# Editing a nanobody against the toxin RelE

The target is addiction module toxin RelE from Desulfovibrionaceae: MSANEQKIIWVGSSKKDLRNQPLEVVQAVGYSLHVAQQGGCPENSEAFGQGGSGVMEISVDCKTDTYRTMYVAKLTKGVYVLHSFQKKSKKGKSTPKAEIDKVKARYKEAVDYDMK

The starting nanobody, numbered sequentially rather than by an antibody scheme: EVQLLESGGGEVQPGGSLRLSCAASGFAVSSLDTSWYRQAPGKQREWVSTIQRDGDTDYAESVKGRFTISRDNAKNTLYLQMSSLRAEDTAVYYCAAIEEIDDPKDPRVEQTIFYWGQGTLVTVKP

Co-folded model of the target and the binder:
Amino acid sequence: MSANEQKIIWVGSSKKDLRNQPLEVVQAVGYSLHVAQQGGCPENSEAFGQGGSGVMEISVDCKTDTYRTMYVAKLTKGVYVLHSFQKKSKKGKSTPKAEIDKVKARYKEAVDYDMK
Amino acid sequence: EVQLLESGGGEVQPGGSLRLSCAASGFAVSSLDTSWYRQAPGKQREWVSTIQRDGDTDYAESVKGRFTISRDNAKNTLYLQMSSLRAEDTAVYYCAAIEEIDDPKDPRVEQTIFYWGQGTLVTVKP
Repeated sequence: MSANEQKIIWVGSSKKDLRNQPLEVVQAVGYSLHVAQQGGCPENSEAFGQGGSGVMEISVDCKTDTYRTMYVAKLTKGVYVLHSFQKKSKKGKSTPKAEIDKVKARYKEAVDYDMK
Repeated sequence: EVQLLESGGGEVQPGGSLRLSCAASGFAVSSLDTSWYRQAPGKQREWVSTIQRDGDTDYAESVKGRFTISRDNAKNTLYLQMSSLRAEDTAVYYCAAIEEIDDPKDPRVEQTIFYWGQGTLVTVKP
């Protein structure tokens, strides 16, 4: 079947931030976003309860680092990519507050764009 | 309207070669980043290779040294030359084009549209 024409909408610097990550991460996230675009749930994703209603987190390991990409797909105009970053936590899996704050801010931007 | 049509799939013995083609219409193949993906039975689609607008190429680790992506601007066609094929390369292969559109109403938002072909099956016999 032909792929869905659902678009991916990049909020803020999220596209630039993702593209600065290792190529393996960029391509794995791209596939996961394709799954989300078709209404599915990527295998490497889970609900992210701190960024806004319906925010999901894609996790990709590359070498010794973990890379996170936050998106929301429940809005009406497409799949919104909110934030992408490298997590360098050495002791836990929690997301640093600065990253959470950015996700929250960009979630608001996505909702505002979706309402227009 | 952007359209992509893959061809060239078939059955091949281990160690064999195939060349896949993706005929593009509605855009110049050199004007967008274009890629090959594949989907094995029971698995999610995975990235194989990309050729960027500027001609830079990249490959998944599992295919480096065995596959070569290229394009022919005169025929408006993307290619994937596959060599040293293995059973794990069995999949439906898709070409994709990525269009990026600036949002004139919100400069902080950039839209990316993925276009996909219908796929062509590659079977590497055990």

All structures and outcomes here are a model's predictions, and none comes from an experiment.

## CDR3 and the target's strand

Q: What does D106Y/R108Y, a pair of tyrosines in the binder's CDR3, do to the starting design?

A: The variant ranks worse. Originally, binder D106 only grazes target Y113 and K116, and binder R108 grazes target W10. With both charges replaced by bulky rings, the model cannot place the binder reliably, so neither edit can be singled out. The starting design remains the incumbent, the best so far.

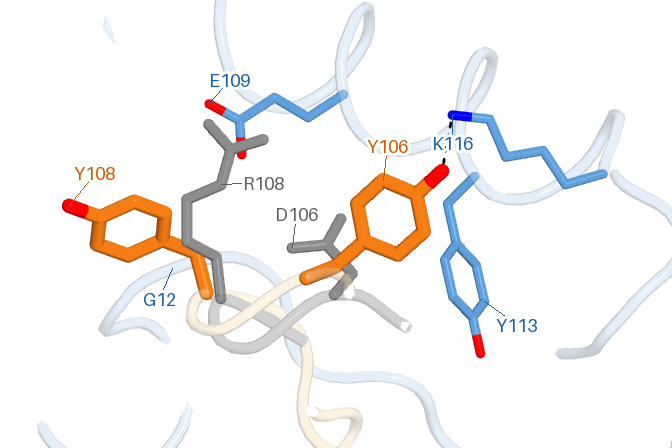
D106Y/R108Y, with old side chains in gray, new ones in orange and target G12, E109, Y113 and K116 in blue. Each close-up shows one of several predicted models, with close polar atoms joined by dashes; the description keeps to bonds found in a majority of the models.

Q: How does E100Y, earlier in CDR3, fare?

A: By the model, it is more likely to bind, and it becomes the incumbent. Binder E100 forms salt bridges with target K15 and R19, whereas the tyrosine finds no lasting partner. The pose shifts: binder Q44 gains a backbone hydrogen bond to target E43, binder W47 meets target E24, and binder D106 hydrogen-bonds to target Y113, which loses contact with binder D103 and V109.

The loop also slides along the target's strand. Backbone pairing with target W10 passes from binder E110 to R108, and pairing with target I8 from binder T112 to E110. The gain probably comes from this rearrangement.

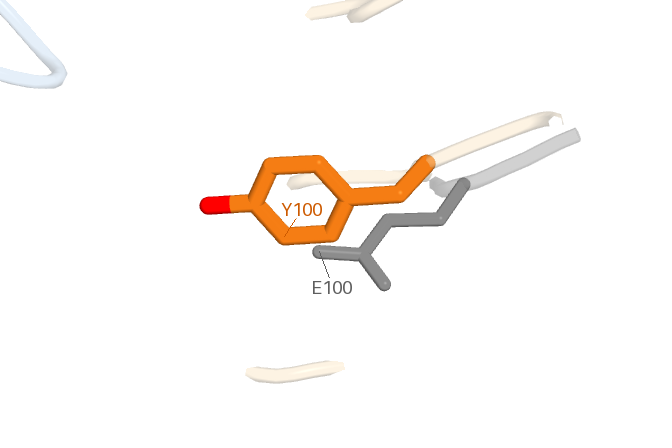
E100Y, with the old binder superimposed on the new pose.

Q: What about V109L/T112D, further along CDR3?

A: This variant ranks far worse and is dropped. In the incumbent, binder V109 rests against target K7 and I9, while binder T112 skims target E5, I8 and Q37. The variant has no dependable pose. A longer leucine might crowd the strand, or aspartate might sit poorly near acidic and nonpolar neighbors, but the effects cannot be separated.

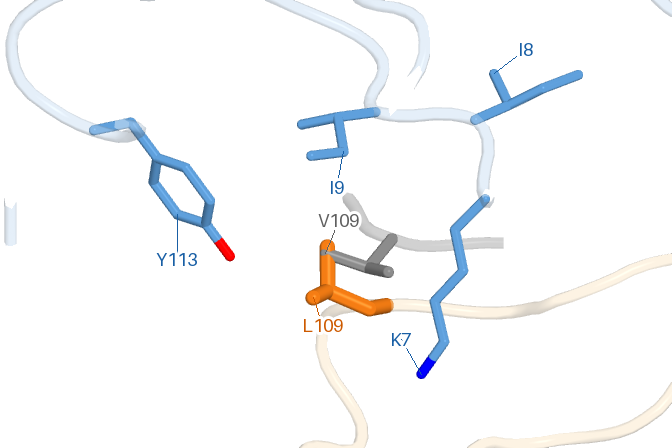
V109L overlaid on the incumbent's pose, with target K7, I8, I9 and Y113.

Q: What happens with F114L/Y115M, which removes two rings at the end of CDR3?

A: The model finds it far less likely to bind, so the incumbent stays. Binder F114 lies against H34 on a target helix, and binder Y115 has no consistent contact. After the edits, no convincing pose emerges. Lost aromatic packing may contribute, as may a change in loop shape.

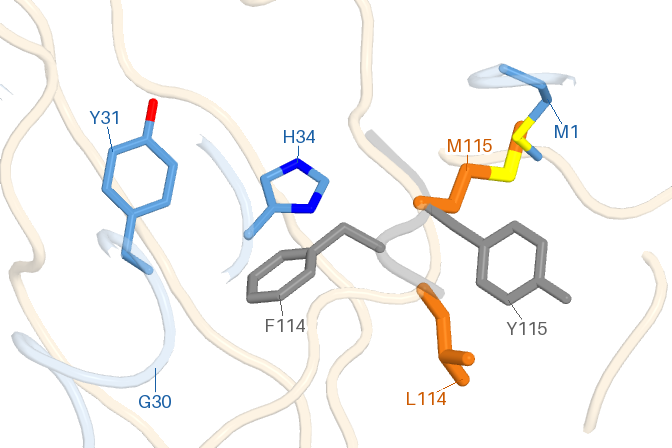
F114L/Y115M overlaid on the incumbent's pose, with target M1, G30, Y31 and H34.

Q: Where does the CDR3 edit E110Y land?

A: It ranks worse and is not kept. Binder E110 pairs its backbone with target I8, hydrogen-bonds to target W10 and forms a salt bridge with target K15. Tyrosine preserves the backbone pairing but merely leans on the other residues. This spot appears to prefer a carboxylate that can accept a hydrogen bond and balance the lysine's charge.

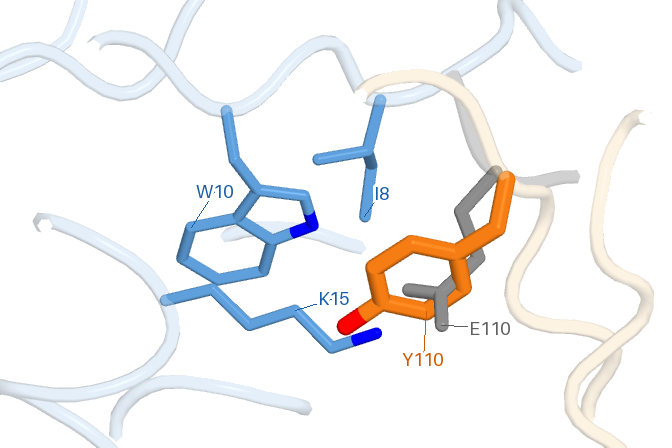
E110Y beside target I8, W10 and K15.

Q: And R108L, in the same stretch of CDR3?

A: Binding is less likely, by the model, and arginine stays. Both residues pair backbone to backbone with target W10, but only arginine also lies against target Y113. Its long chain and flat, charged tip suit an aromatic neighbor, which may explain the difference.

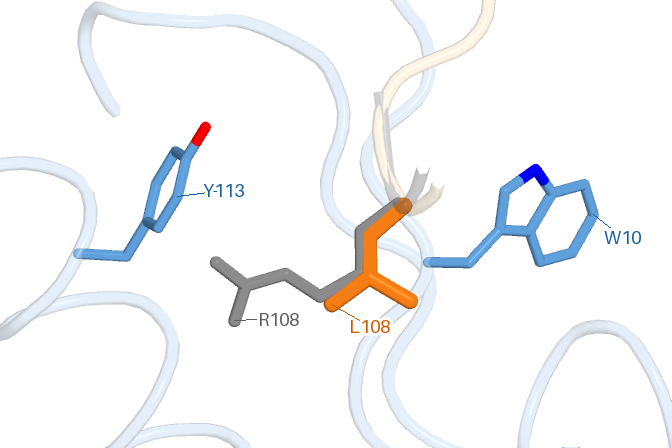
R108L with target W10 and Y113.

## The target's helices and their border with the strand

Q: What does F114L do by itself?

A: It ranks worse, leaving the incumbent in place. Leucine still touches target H34, as phenylalanine does. Binder D106 even gains packing against target Y113, and binder T112 a backbone hydrogen bond to target Q37. These contacts do not explain the loss, though a flat ring plausibly fits the histidine better than a branched chain does.

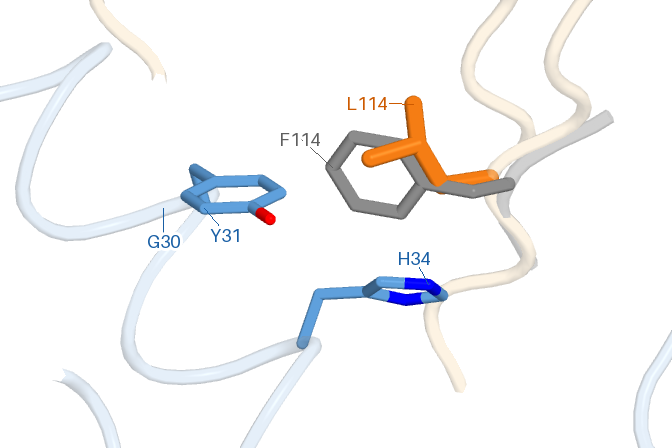
F114L next to target G30, Y31 and H34.

Q: How does Q52M in CDR2 compare?

A: It ranks about the same and is not adopted. Glutamine and methionine both just brush target L23, so the more hydrophobic side chain probably has little to bury. Binder W116 loses its hydrogen bond to target H34 without an evident cost.

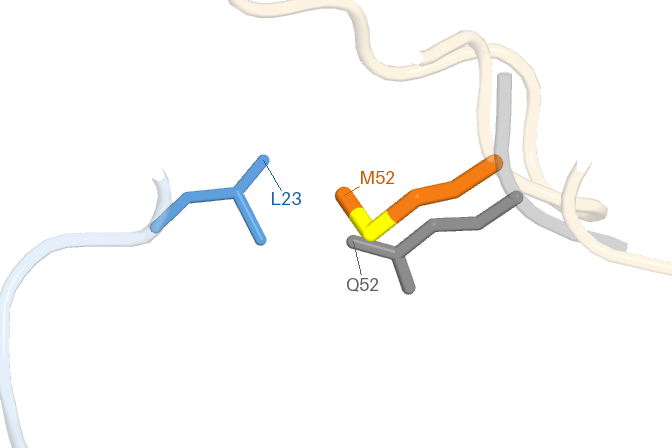
Q52M near target L23.

Q: What follows from T112W in CDR3?

A: The variant ranks better and takes over as the incumbent. Threonine makes only glancing contact with target E5, I8 and Q37. Tryptophan settles against I8 and W10 on the target's strand and G30 and L33 on its helix, while binder E110 gains packing against target W10. The large ring seems to fill a nonpolar space between strand and helix that threonine is too small to occupy.

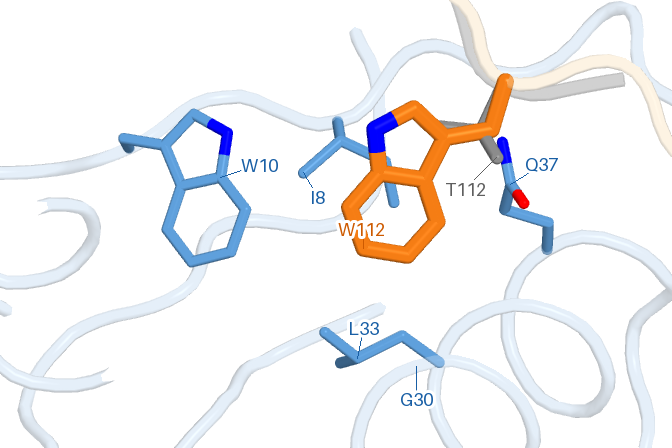
T112W among target I8, W10, G30, L33 and Q37.

Q: What is the effect of Q111N, which shortens the neighboring CDR3 side chain?

A: By the model, this variant is less likely to bind, so glutamine stays. Binder Q111 hydrogen-bonds to the backbone of target N4, whereas asparagine sits against target K7, perhaps because it cannot reach as far. Binder E110 also loses its hydrogen bond and packing with target W10. A new salt bridge from binder E110 to target R19, and contact between binder F114 and target G30, apparently do not compensate.

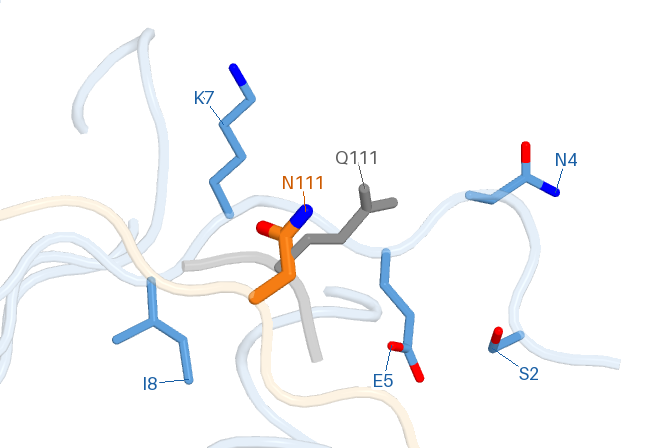
Q111N with target S2, N4, E5, K7 and I8.

Q: How does the CDR3 pair I98Y/I113R do?

A: It ranks far worse and is set aside. Neither isoleucine has a stable target contact. The new tyrosine hydrogen-bonds to and rests against target Q27, the arginine grazes target A3, and binder Y100 now meets target R19. The added contacts leave the drop unexplained; one possibility is that either isoleucine supports the loop's own structure.

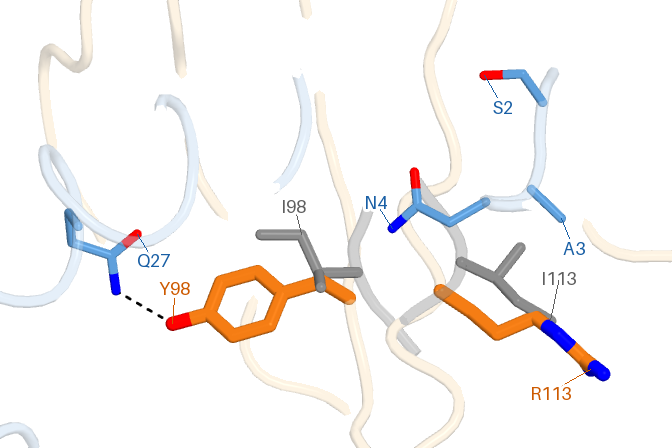
I98Y/I113R with target S2, A3, N4 and Q27.

Q: What comes of Q52R/F114W, with one edit in CDR2 and one in CDR3?

A: The model rates it more likely to bind, and both edits enter the incumbent. At binder position 52, arginine gives up glutamine's faint contact with target L23. At 114, tryptophan keeps phenylalanine's packing against target H34, adds a hydrogen bond to it and spreads over target G30 and Y31. A broader ring with a hydrogen-bond donor plausibly suits this helix, but neither edit is tested alone, so the gain belongs to the pair.

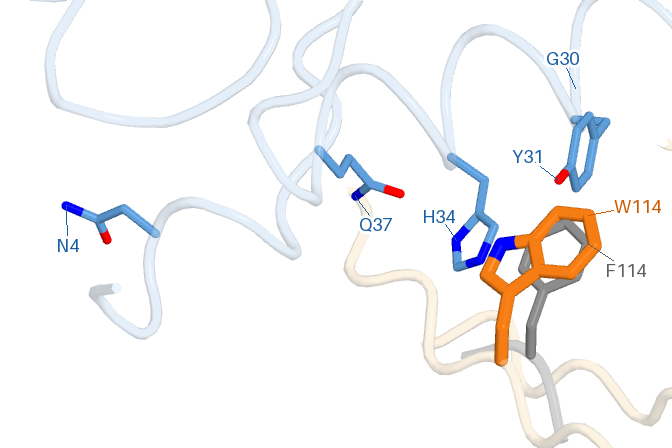
F114W with target N4, G30, Y31, H34 and Q37.

## Across the binder's loops

Q: What does I113V in CDR3 change?

A: The ranking hardly moves, and the incumbent stands. Isoleucine has no persistent target contact, and the smaller valine only just reaches target E5. Although it sits between binder W112 and W114, this side chain seems to add little to the interface directly.

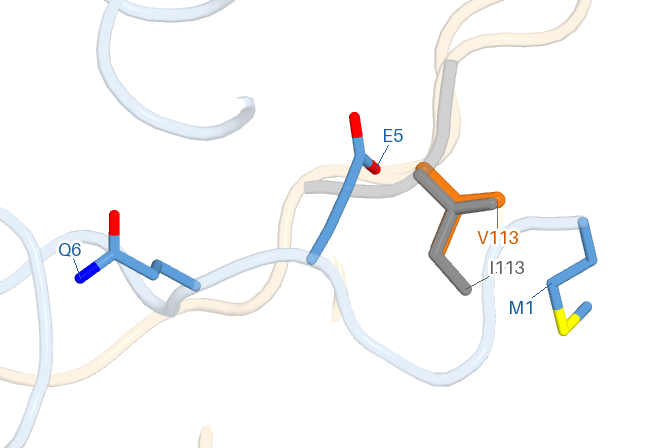
I113V near target M1, E5 and Q6.

Q: What about A28T in CDR1?

A: It is about as likely to bind, by the model, and is not kept. Neither alanine nor threonine engages the target steadily, so the added hydroxyl presumably has no partner there.

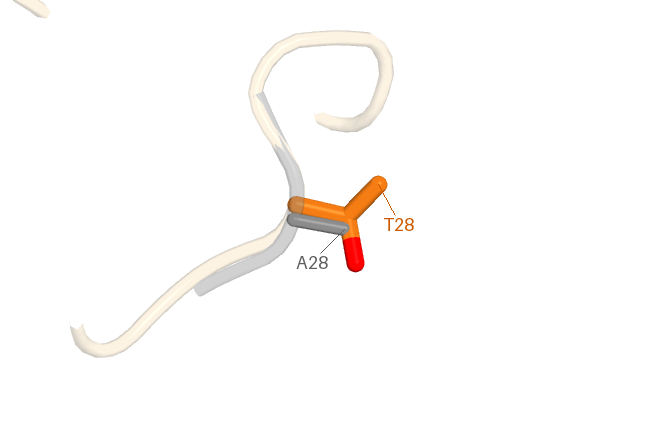
A28T on the binder.

Q: How does E99Y in CDR3 turn out?

A: It ranks roughly level with the incumbent, which stays. Neither side chain holds a target contact. Unlike the same substitution at binder position 100, it removes no salt bridge to the target, which may be why it matters less.

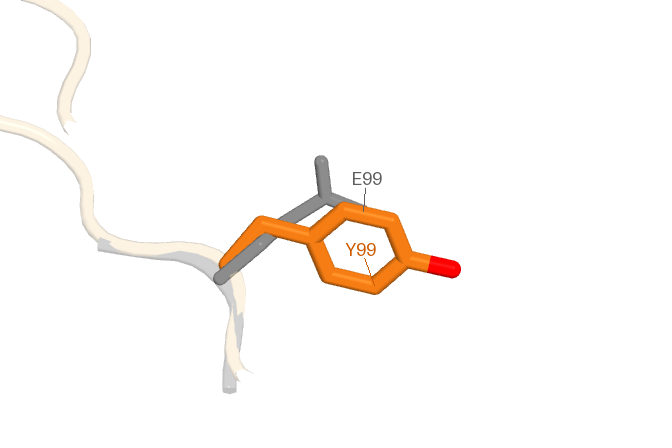
E99Y on the binder.

Q: What do the glutamates of T50E/D106E, in CDR2 and CDR3, bring?

A: The variant ranks about the same, and neither edit is carried forward. Binder E50 turns threonine's light touch on target Q27 into a hydrogen bond. Binder E106 keeps aspartate's hydrogen bond to target Y113 and adds packing, while binder R108 picks up target I9. The cost of taking flexible, charged groups out of water may offset these gains.

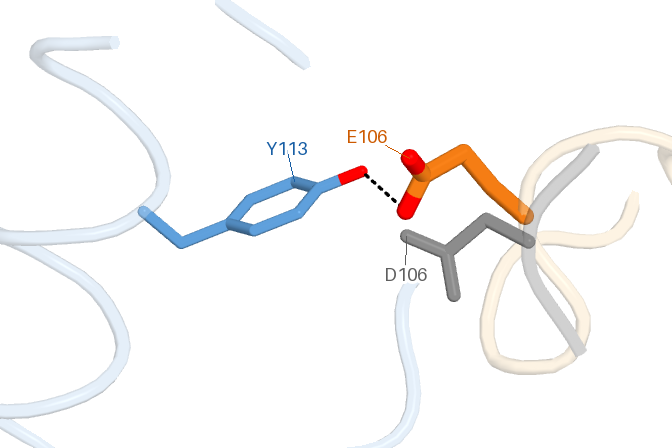
D106E beside target Y113.

Q: Where does R108L/V109T in CDR3 rank?

A: It ranks far worse and is discarded. Leucine again keeps the backbone pairing with target W10 but loses arginine's contact with target Y113. Threonine keeps valine's contact with target K7 but loses target I9, perhaps because a hydroxyl suits that nonpolar neighbor less than a methyl. R108L alone costs less, which suggests V109T adds harm, although that comparison involves an earlier incumbent.

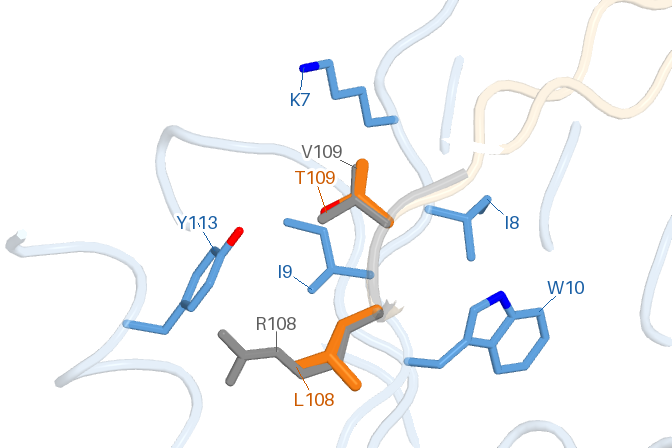
R108L/V109T with target K7, I8, I9, W10 and Y113.

Q: What is the result of D56E in CDR2?

A: The ranking is essentially unchanged, and aspartate stays. The edit lengthens the side chain while keeping its charge, and neither form makes a lasting contact with the target.

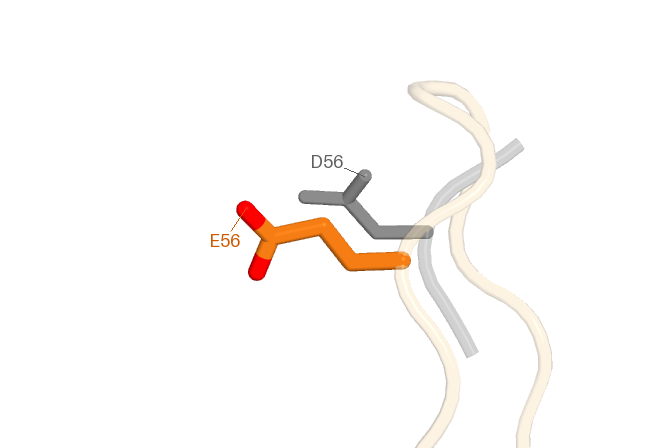
D56E on the binder.

## The whole interface

The best design carries Q52R/E100Y/T112W/F114W. It ranks far better than the start, and the model has moderate confidence in its interface.

Its sequence is: EVQLLESGGGEVQPGGSLRLSCAASGFAVSSLDTSWYRQAPGKQREWVSTIRRDGDTDYAESVKGRFTISRDNAKNTLYLQMSSLRAEDTAVYYCAAIEYIDDPKDPRVEQWIWYWGQGTLVTVKP

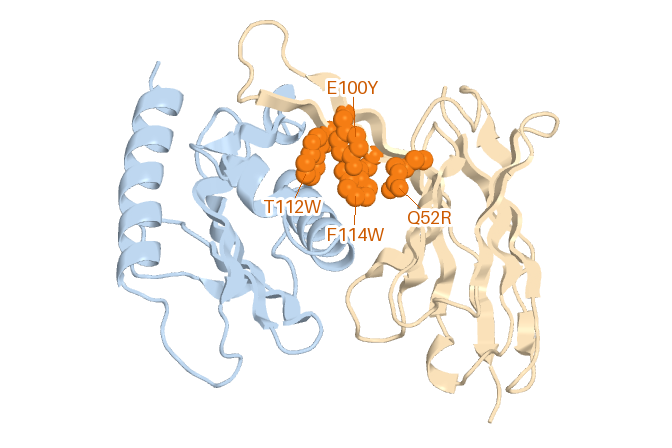
The final complex, with the target in pale blue, the binder in pale orange and side chains that differ from the start as orange spheres.

The predictions favor a CDR3 that runs along the target's strand, with the backbones of binder R108 and E110 paired to target W10 and I8. The preferred binder side chains are arginine at 108 against target Y113, valine at 109 against target K7 and I9, glutamate at 110 for target K15 and W10, and glutamine at 111. This alignment appears when tyrosine replaces the binder's glutamate at 100.

They also favor large aromatics beside the helix: binder W112 between target I8, W10, G30 and L33, and binder W114, tested only alongside R52, across target G30, Y31 and H34. The unedited framework supplies much of the rest. Binder Y37, Q44, R45 and W116 gather around target Y31, and binder W47 covers target L23, E24 and Q27.

By the model, the binder edits to avoid are leucine at 108 or 114, tyrosine at 110 and asparagine at 111, along with the pairs D106Y/R108Y, V109L/T112D, I98Y/I113R and R108L/V109T. The edits tried at 28, 56 and 99 make little difference. Extra contacts alone do not ensure a better ranking: the predictions favor broad aromatic packing on the helix with the contacts along the strand kept intact.